Computed antibody Fv designs against a sigma-70 family factor from Novosphingobium sp. AP12

The most distinctive residue of this site is a cysteine, exposed on a helix among arginines and a lysine. The target is an RNA polymerase sigma factor of the sigma-70 family, from Novosphingobium sp. AP12; such factors direct the polymerase to promoters. The sequence used may be a single domain.

Target: MALSDRESERLARIETALLKLSDLDWQIFLALHFDDMSVREIARHACLSQRRVKRRLCRVIRIVARELEDGP

Starting Fv, VH then VL: VH: QVQLVQSGAEVKKPGASVKLSCKASGFTGDYDFISWVRQAPGQGLEWMGEINVRLEFANYAQKFQGRVTITADTSTSTAYMELSSLRSEDTAVYYCARPPINIDLFGYYTTSLLLDSWGQGTLVTVSS VL: DIQMTQSPSSLSASVGDKVTITCHASQGINRYLAWYQQKPGKAPKPLIYAASRLQSGVPSRFSGGGSGADYTLTISSLQPEDFATYYCQQLESPPFTFGQGTKVEIK

Backbone model:
Amino acid sequence: MALSDRESERLARIETALLKLSDLDWQIFLALHFDDMSVREIARHACLSQRRVKRRLCRVIRIVARELEDGP
Amino acid sequence: QVQLVQSGAEVKKPGASVKLSCKASGFTGDYDFISWVRQAPGQGLEWMGEINVRLEFANYAQKFQGRVTITADTSTSTAYMELSSLRSEDTAVYYCARPPINIDLFGYYTTSLLLDSWGQGTLVTVSS
Amino acid sequence: DIQMTQSPSSLSASVGDKVTITCHASQGINRYLAWYQQKPGKAPKPLIYAASRLQSGVPSRFSGGGSGADYTLTISSLQPEDFATYYCQQLESPPFTFGQGTKVEIK
Repeated sequence: MALSDRESERLARIETALLKLSDLDWQIFLALHFDDMSVREIARHACLSQRRVKRRLCRVIRIVARELEDGP
Repeated sequence: QVQLVQSGAEVKKPGASVKLSCKASGFTGDYDFISWVRQAPGQGLEWMGEINVRLEFANYAQKFQGRVTITADTSTSTAYMELSSLRSEDTAVYYCARPPINIDLFGYYTTSLLLDSWGQGTLVTVSS
Repeated sequence: DIQMTQSPSSLSASVGDKVTITCHASQGINRYLAWYQQKPGKAPKPLIYAASRLQSGVPSRFSGGGSGADYTLTISSLQPEDFATYYCQQLESPPFTFGQGTKVEIK
């Protein structure tokens, strides 16, 4: 399925935001959003508590949201 | 625009707890944050905390850590804030607020660079 | 925690005046700053996000600027409906603290 110009730009901005993150934060974000892993599964694989995984995800989500808004 | 409708005014005695509700027209995305902000009479705005609805993860201002609990119920599109061990200085209008956010990575969403939607406020009076 | 200090705490001005309100953060906030207008008995109304971007429906006489730790809100020509209290809020990192407010009163 071909992406629209808006969808392609949006994906590129998400990729730009992800490149600004640590490898762990990037892997956690991808695991949740693209691999359909639960927070519990991610925590086991990363050897982190579920609370620490959730905290990292909230930060990552905010960084991605800022990039999509053409923020400073 | 999402509408946020808050529960009614409360009168409490010192030492009691209060649980306020904030009903949204719907939680729509991975980035749904609900914030709670209070304002004492004649005073400024004070950020209390937030919750990411999907992750059920709350952050609190240090001042309120241990006394505040913020929760959300996606089935009813309602966020809650409970404040315990009330004191007279907790007398304030309590607001819920949220950014405009859409659901997923490939859908349309707008950032949470400000609190765009505010509830009408709930007055909590703490008096002996 | 990032502390936000607004200046002045209050001011008196006439219709048509240029008004400038400043907001100082205790550390850099990378332009993740919002401005709100609040009238008595009402919830705050968003004006400016990302330091300088006007919220939809906000009159162009409102503008925001600044970078690092120092930010401004400017009303180029004050109108009767602009007499209100103004707050900045940093959105760089939680807790997302507000400034103490600036009350703009009719002279």

Residues are numbered sequentially along each chain. The structures and the outcomes below were all computed, none measured, and whether any of these designs really binds is unknown.

The cysteine is Cys58. In the starting model, VH Phe33, Asn52 and Phe57 lay against it, and VH Glu50 formed a salt bridge with neighbouring Arg62. CDR-H3 ran along Arg6, Arg10 and Leu11 and reached Ala65 and Glu69, while VL covered Arg66 and the Asp70 to Pro72 end. Each round below tested mutations on the best design so far, called the parent.

Round 1. D104N/Y109T in CDR-H3 of VH were combined with Y32H in CDR-L1 of VL. Asp104 had only approached target Arg10, Tyr109 had lain on Ala65 and Leu68, and VL Tyr32 had covered Arg66 and Pro72. The variant was predicted to bind better than the starting design and became the parent. Asn104 now made a backbone hydrogen bond to Arg10, as did neighbouring Asn102. Thr109 merely came near Arg10, and His32 kept Arg66 but not Pro72. VH Ile103 gained Ile61 and Val64, and this added apolar contact may have helped, though the mutations were not separated.

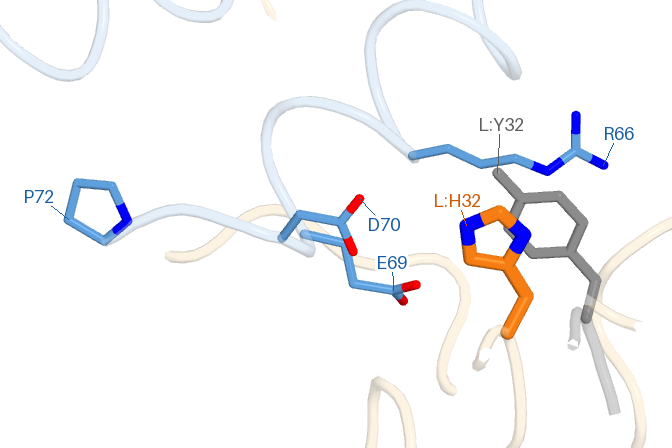
VL Y32H beside target Arg66, Glu69, Asp70 and Pro72, with the old side chain gray, the new one orange and the target's residues blue. In every panel, a dashed line is a polar contact in that particular model; the text follows the consensus of the predictions, so the two can differ.

Round 2. F33E in CDR-H1 and I103V in CDR-H3 of VH were joined by F96Y in CDR-L3 of VL. Phe33 had rested on Cys58 and Ile61, Ile103 on Phe29, Ile61, Val64 and Leu68, and VL Phe96 on Arg62. Predicted binding was far weaker, and the parent stayed. The model gave no reliable placement, so no new contacts can be described. A negative charge in place of an aromatic ring over Cys58 and Ile61 was probably unfavourable, but the other changes may have contributed.

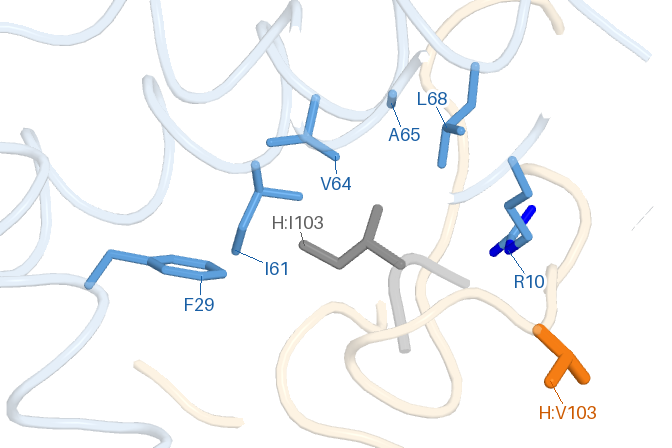
VH I103V, laid onto the earlier design's pose, near target Phe29, Ile61, Val64 and Leu68.

Round 3. The VH mutations were Y31H in CDR-H1, F57I in CDR-H2 and I103L in CDR-H3. Tyr31 had hydrogen-bonded to His33 and touched Ile61; Phe57 had spanned Arg51, Lys54, Arg55 and Cys58; Ile103 had filled the apolar patch from Phe29 to Leu68. This was a far poorer predicted binder than the parent, which was kept. Again the complex was not placed with confidence. Leucine matches isoleucine in size but not in shape, which may have mattered at 103; the round cannot isolate it.

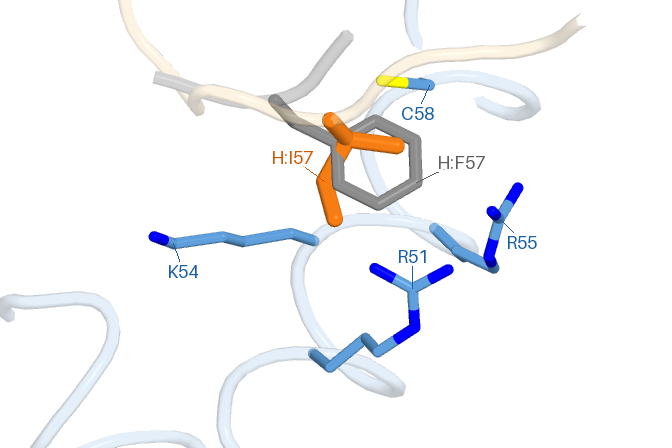
VH F57I near target Arg51, Lys54, Arg55 and Cys58.

Round 4. I101S/Y108W in CDR-H3 of VH were tested with L91E in CDR-L3 of VL. Ile101 had touched Ala65, Tyr108 had lain on Arg10, and VL Leu91 had made a backbone hydrogen bond to Arg66. The variant was predicted to bind far worse, leaving the parent unchanged. Trp108 covered Arg10 and Leu11 and added a backbone hydrogen bond to Arg10, and Glu91 kept its backbone bond. Ser101, however, held no steady contact, Phe33 left Cys58, and Ile103 left Ile61. Swapping an apolar side chain for a small polar one beside Ala65 is a plausible part of the loss.

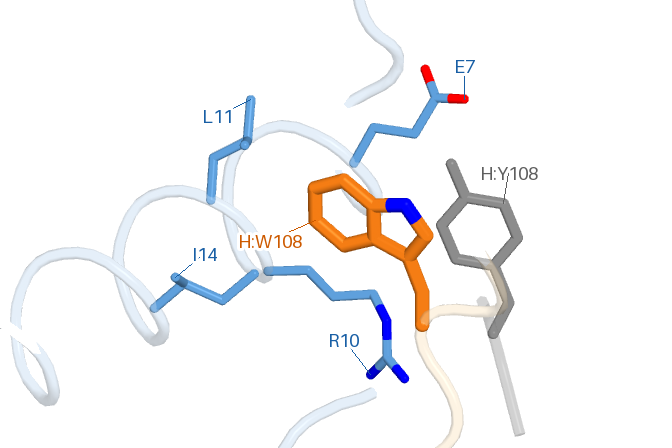
VH Y108W near target Glu7, Arg10, Leu11 and Ile14.

Round 5. F57W in CDR-H2 and L105H in CDR-H3 of VH accompanied E92W in CDR-L3 of VL. Phe57 had covered Arg51, Lys54, Arg55 and Cys58, Leu105 had met Leu11 and Ile14, and VL Glu92 had made a backbone hydrogen bond to Arg66. Predicted binding was much weaker than the parent's, and the parent was retained. No trustworthy arrangement emerged from the model. Histidine is more polar than leucine and probably suited Leu11 and Ile14 less well, but the bulkier tryptophans may also have cost binding.

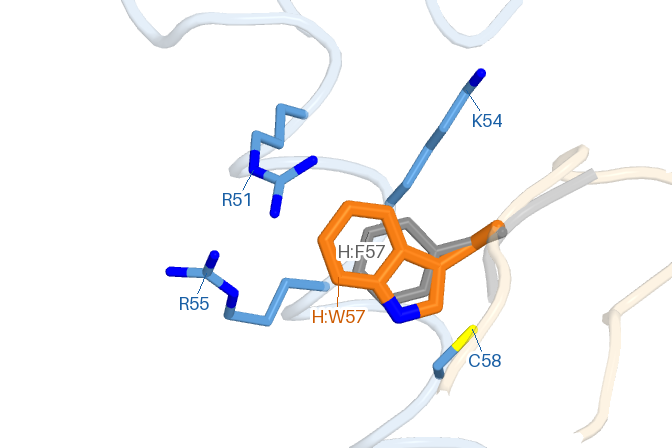
VH F57W near target Arg51, Lys54, Arg55 and Cys58.

Round 6. N52L in CDR-H2 and N104D in CDR-H3 of VH were paired with E92Y in CDR-L3 of VL; N104D restored the starting residue. Asn52 had touched Cys58, while Asn104 and VL Glu92 had made backbone hydrogen bonds to Arg10 and Arg66. The result was a better predicted binder, which became the new parent. All the mutated positions kept those contacts. Elsewhere, VH Arg54 gained a salt bridge with Asp36, Phe33 reached Arg62, and Ile103 reached His33 but left Leu68. The new pairing of opposite charges may explain part of the gain; which mutation brought it about is unresolved.

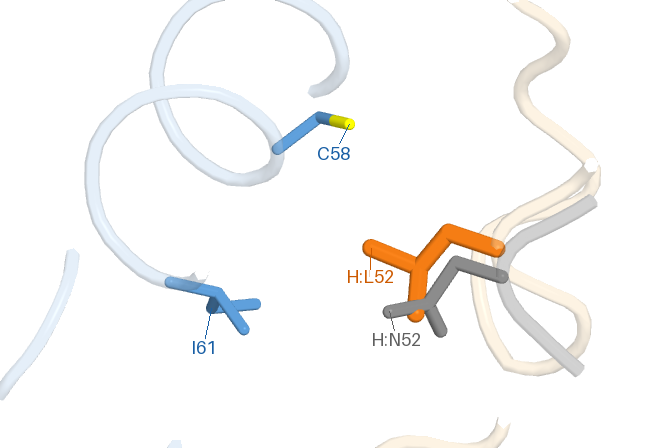
VH N52L near target Cys58 and Ile61.

Round 7. F57E in CDR-H2 and D116S in CDR-H3 of VH were combined with H32Y in CDR-L1 of VL, the last a return to the starting residue. Phe57 had its usual contacts from Arg51 to Cys58, Asp116 had no steady one, and VL His32 lay on Arg66. The variant was predicted to bind far worse, so the parent stood. Glu57 still touched Lys54, Arg55 and Cys58 but not Arg51, and Tyr32 regained Pro72. Tyr108 lost its backbone bond to Arg6, and Leu113 lost Ala65. It seems that a negative charge among basic residues did not make up for the lost phenylalanine.

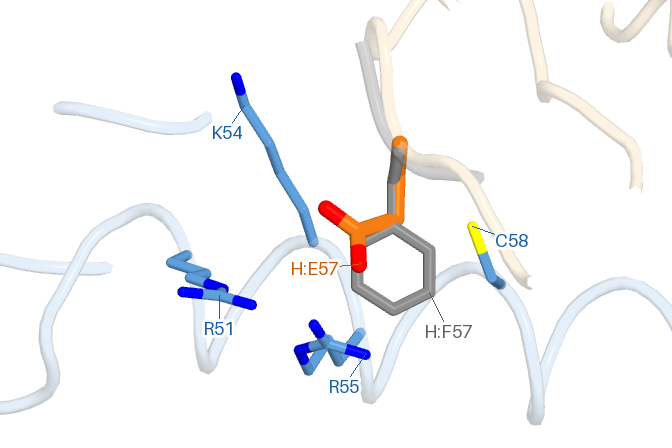
VH F57E near target Arg51, Lys54, Arg55 and Cys58.

Round 8. Both mutations, L105M and L113R, were in CDR-H3 of VH. Leu105 had touched Phe34; Leu113 had covered Ala65, Arg66 and Glu69 and made a backbone hydrogen bond to Glu69. Predicted binding fell far below the parent's, which was carried on. The model could not settle the complex. Arginine at 113 would bring a positive charge near Arg66, a likely cost even with Glu69 close by, although L105M was not tested apart from it.

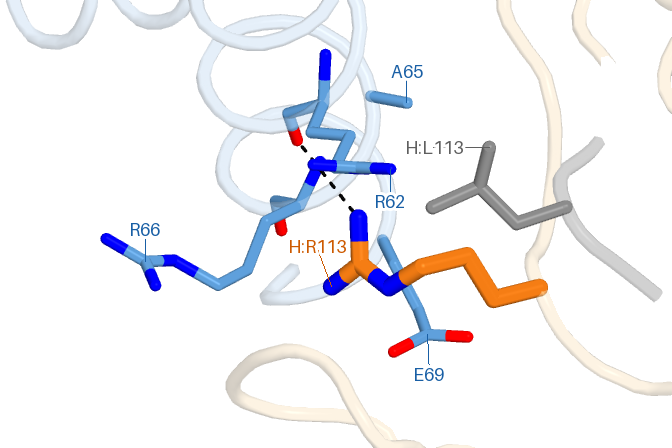
VH L113R near target Arg62, Ala65, Arg66 and Glu69.

Round 9. I101T in CDR-H3 of VH was tested with Y49L in the framework and Y92N in CDR-L3 of VL. Ile101 had touched Ala65, VL Tyr49 had lain on Glu69, and VL Tyr92 had made a backbone hydrogen bond to Arg66. This was a far poorer predicted binder, and the parent remained. Leu49 and Asn92 kept their contacts, but Thr101 held none steadily. Arg54 also lost Leu32 and its salt bridge with Asp36, and Ile103 left Phe29. Losing that charge pair probably hurt, though its cause is not clear from the model.

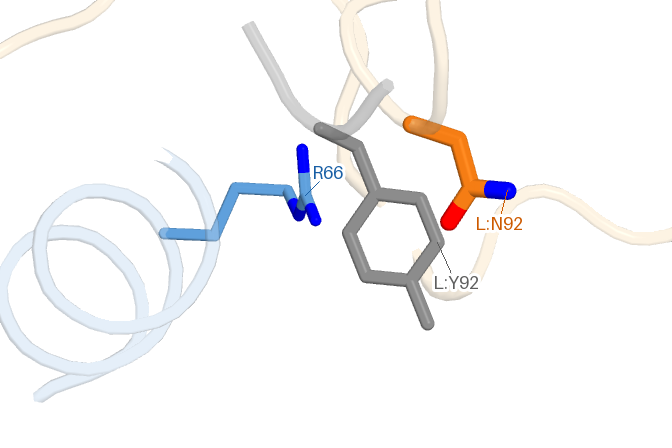
VL Y92N near target Arg66.

Round 10. E50Q/F57H in CDR-H2 of VH were joined by A50R in CDR-L2 of VL. Glu50 had formed the salt bridge with Arg62, Phe57 had covered Arg51, Lys54, Arg55 and Cys58, and VL Ala50 had touched Glu69. Predicted binding was far weaker, and the parent was kept. No dependable placement was found. Glutamine carries no charge and cannot replace the salt bridge to Arg62, one likely cost among several changes.

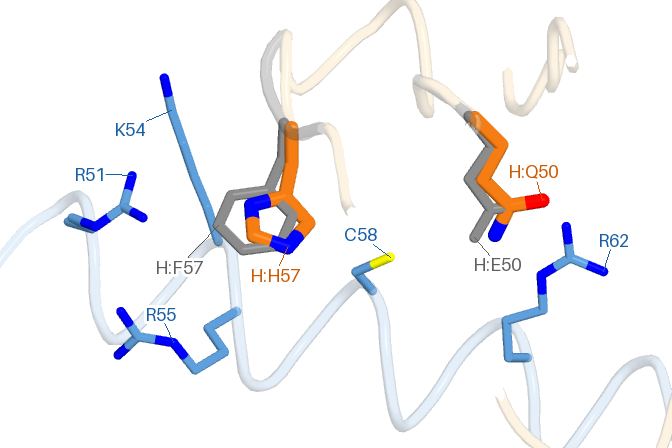
VH F57H and E50Q, laid onto the earlier design's pose, near target Arg51, Lys54, Arg55, Cys58 and Arg62.

Round 11. In VH, D30G/Y31M in CDR-H1 were combined with L113E in CDR-H3. Asp30 had only neared His33; Tyr31 had covered Phe29, Leu32, His33 and Ile61 and hydrogen-bonded to His33; Leu113 had lain on Ala65, Arg66 and Glu69. The variant was predicted to bind far worse than the parent, which stayed in place. The binder shifted on the target, Met31 kept only Ile61, and Arg54 again lost Asp36. Glu113 sat close to Glu69, and this meeting of like charges may have contributed.

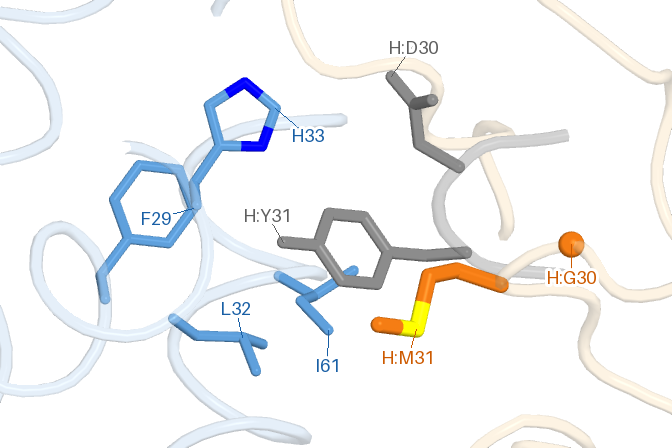
VH Y31M and D30G near target Phe29, Leu32, His33 and Ile61.

Round 12. L52I in CDR-H2 and Y108W in CDR-H3 of VH accompanied L91I in CDR-L3 of VL. Leu52 had touched Cys58, Tyr108 had lain on Arg6 with a backbone hydrogen bond to it, and VL Leu91 had only skirted Arg66 and Glu69. It was a far poorer predicted binder, and the parent was unchanged. Ile52 and Ile91 kept the old contacts; Trp108 stayed on Arg6 without the backbone bond. Phe33 left Cys58, and Ile103 left Phe29. These modest differences do not account for so large a drop.

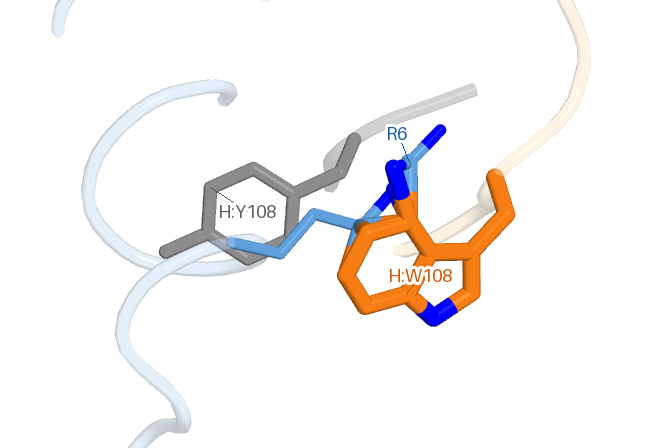
VH Y108W at target Arg6, with the old binder laid onto the new pose.

Round 13. R54L in CDR-H2 and L113E in CDR-H3 of VH were tested with R53T in CDR-L2 of VL. Arg54 had touched Leu32 and paired with Asp36, Leu113 had covered Ala65, Arg66 and Glu69, and the side chain of VL Arg53 had hydrogen-bonded to the backbone of Asp70. Predicted binding was weaker, plainly but not drastically, and the parent held. Leu54 kept Leu32, Glu113 gained a salt bridge with Arg66 but sat near Glu69, and Thr53 found no steady partner. Losing the charge pair with Asp36 is a likely cost, not separable from the rest.

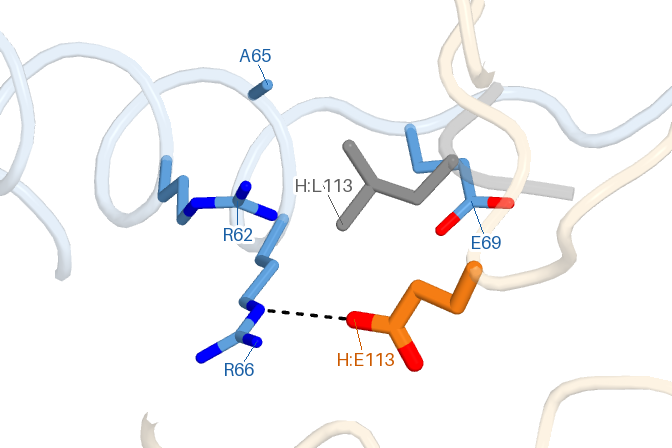
VH L113E near target Arg62, Ala65, Arg66 and Glu69.

Round 14. L52F in CDR-H2 and I103Y in CDR-H3 of VH were combined with Y49H in the VL framework. Leu52 had touched Cys58; Ile103 had met Phe29, His33, Ile61 and Val64 and made a backbone hydrogen bond to His33; VL Tyr49 had lain on Glu69. The variant was predicted to bind far worse, and the parent was retained. Phe52 reached Ile61 as well as Cys58, but Tyr103 had no steady contact and His49 only neared Glu69. Tyrosine is probably too large and polar for the patch that isoleucine had occupied.

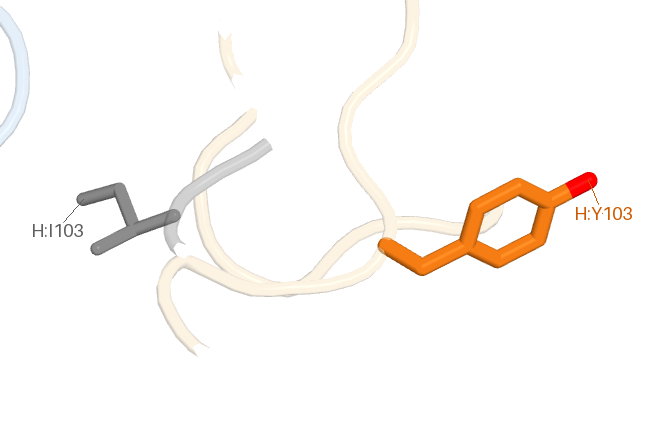
VH I103Y, with the old binder laid onto the new pose and no target residue close enough to be drawn.

Round 15. I103G/T111L both lay in CDR-H3 of VH. Ile103 had the apolar contacts and backbone bond just described, and Thr111 had touched Ala65 and Leu68. Predicted binding was much weaker, so the parent continued. Leu111 kept both its neighbours, whereas Gly103 touched nothing steadily; Arg54 lost Asp36, and Asp104 lost its backbone bond to Arg10. Glycine has no side chain with which to fill the patch, the likeliest reason here.

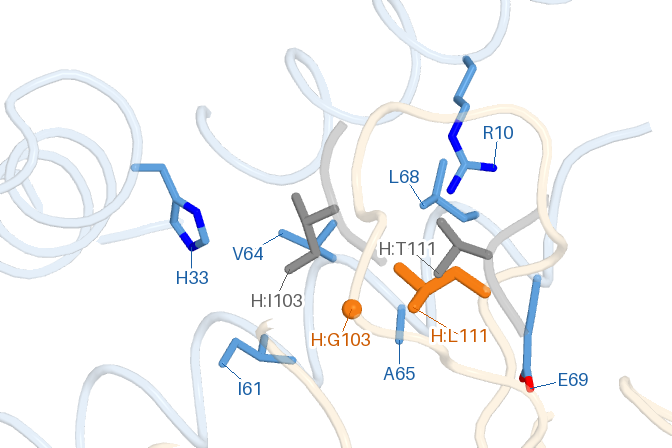
VH T111L and I103G near target His33, Ile61, Val64, Ala65 and Leu68.

Round 16. F57Y in CDR-H2 and I103Y in CDR-H3 of VH were joined by R53N in CDR-L2 of VL. Phe57 had covered Arg51, Lys54, Arg55 and Cys58, Ile103 the apolar patch, and the VL Arg53 side chain had bonded to the backbone of Asp70. This was a far poorer predicted binder than the parent, which was kept. Tyr57 lost only Arg51, but Tyr103 and Asn53 had no steady contacts. The size and polarity of tyrosine at 103 again offer a plausible reason, with the other changes confounding it.

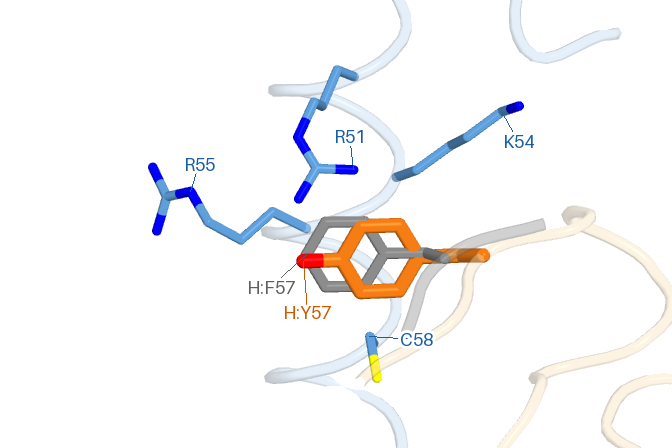
VH F57Y near target Arg51, Lys54, Arg55 and Cys58.

Round 17. The VH mutations were L55G in CDR-H2 and I103L/D104G in CDR-H3. Leu55 had lain on Lys54 and Leu57 with a backbone hydrogen bond to Lys54, Ile103 had filled its patch, and Asp104 had made a backbone hydrogen bond to Arg10. The variant was predicted to bind far worse, and the parent stayed. The model offered no confident arrangement. Glycine at 55 removes the side chain that met Leu57, a probable but unisolated cost.

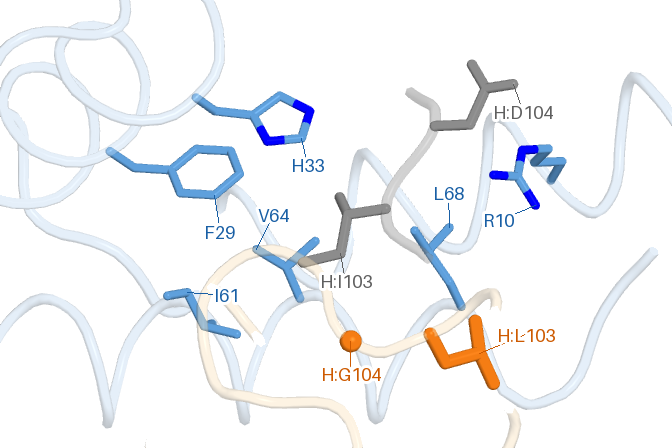
VH I103L and D104G, laid onto the earlier design's pose, near target Arg10, Phe29, His33, Ile61 and Val64.

Round 18. Y108D/L114V were both in CDR-H3 of VH. Tyr108 had lain on Arg6 and made a backbone hydrogen bond to it, while Leu114 had only neared Glu69. The variant was predicted to bind better and replaced the parent. Asp108 kept the backbone bond and added a salt bridge with Arg6; Val114 stayed as loosely placed as leucine. Ile103 also gained Ala65 and Leu68. The opposite charge facing Arg6 is the likeliest source of the gain, though L114V was not tested alone.

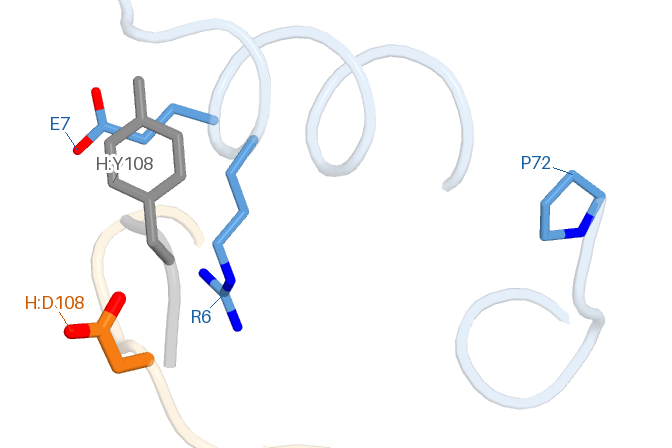
VH Y108D near target Arg6, Glu7 and Pro72.

The round 18 design was the best overall and was predicted to bind far better than the starting Fv. It differs from it by N52L/Y108D/Y109T/L114V in VH and Y32H/E92Y in VL.

Final Fv, VH then VL: VH: QVQLVQSGAEVKKPGASVKLSCKASGFTGDYDFISWVRQAPGQGLEWMGEILVRLEFANYAQKFQGRVTITADTSTSTAYMELSSLRSEDTAVYYCARPPINIDLFGDTTTSLVLDSWGQGTLVTVSS VL: DIQMTQSPSSLSASVGDKVTITCHASQGINRHLAWYQQKPGKAPKPLIYAASRLQSGVPSRFSGGGSGADYTLTISSLQPEDFATYYCQQLYSPPFTFGQGTKVEIK

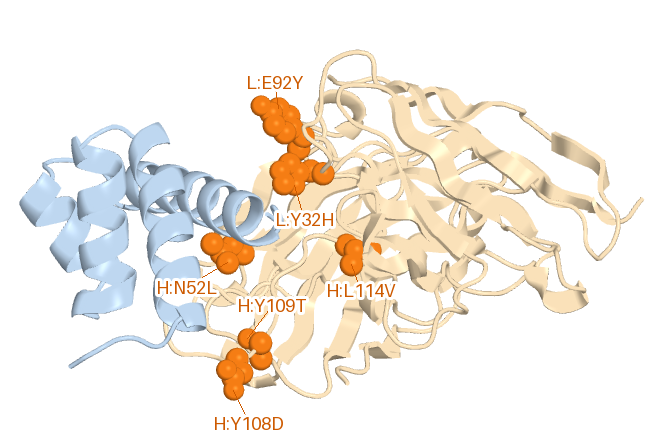
The whole final complex, with the target pale blue, the binder pale orange and the side chains that differ from the start shown as orange spheres.

What this target wants from a binder, as far as the predictions show, is an apolar core ringed by well-placed charges. At the core, they favor isoleucine at VH 103, against Phe29, His33, Ile61, Val64, Ala65 and Leu68: every round that replaced it, with a smaller, larger or merely reshaped side chain, was far worse. Phenylalanine at VH 57, beside Lys54, Arg55 and Cys58, fared likewise, with even tyrosine and tryptophan appearing only in much weaker variants. All those rounds carried other mutations, so the pattern is suggestive, not proof.

Around Cys58, the predictions favor phenylalanine at VH 33 and leucine at VH 52, and an apolar residue at VH 101 near Ala65. Acids suit the arginines: glutamate at VH 50 for Arg62 and aspartate at VH 108 for Arg6. Arginine at VH 54 suits Asp36. Leucine at VH 113, between Arg66 and Glu69, is best left uncharged, since either sign meets a like charge there. In VL, histidine at 32 and tyrosine at 92 came with the improved designs, and arginine at 53 can reach the backbone near Glu69 and Asp70. The predictions advise against polar or oversized side chains in the apolar patch, and against giving up a charge pair without a replacement.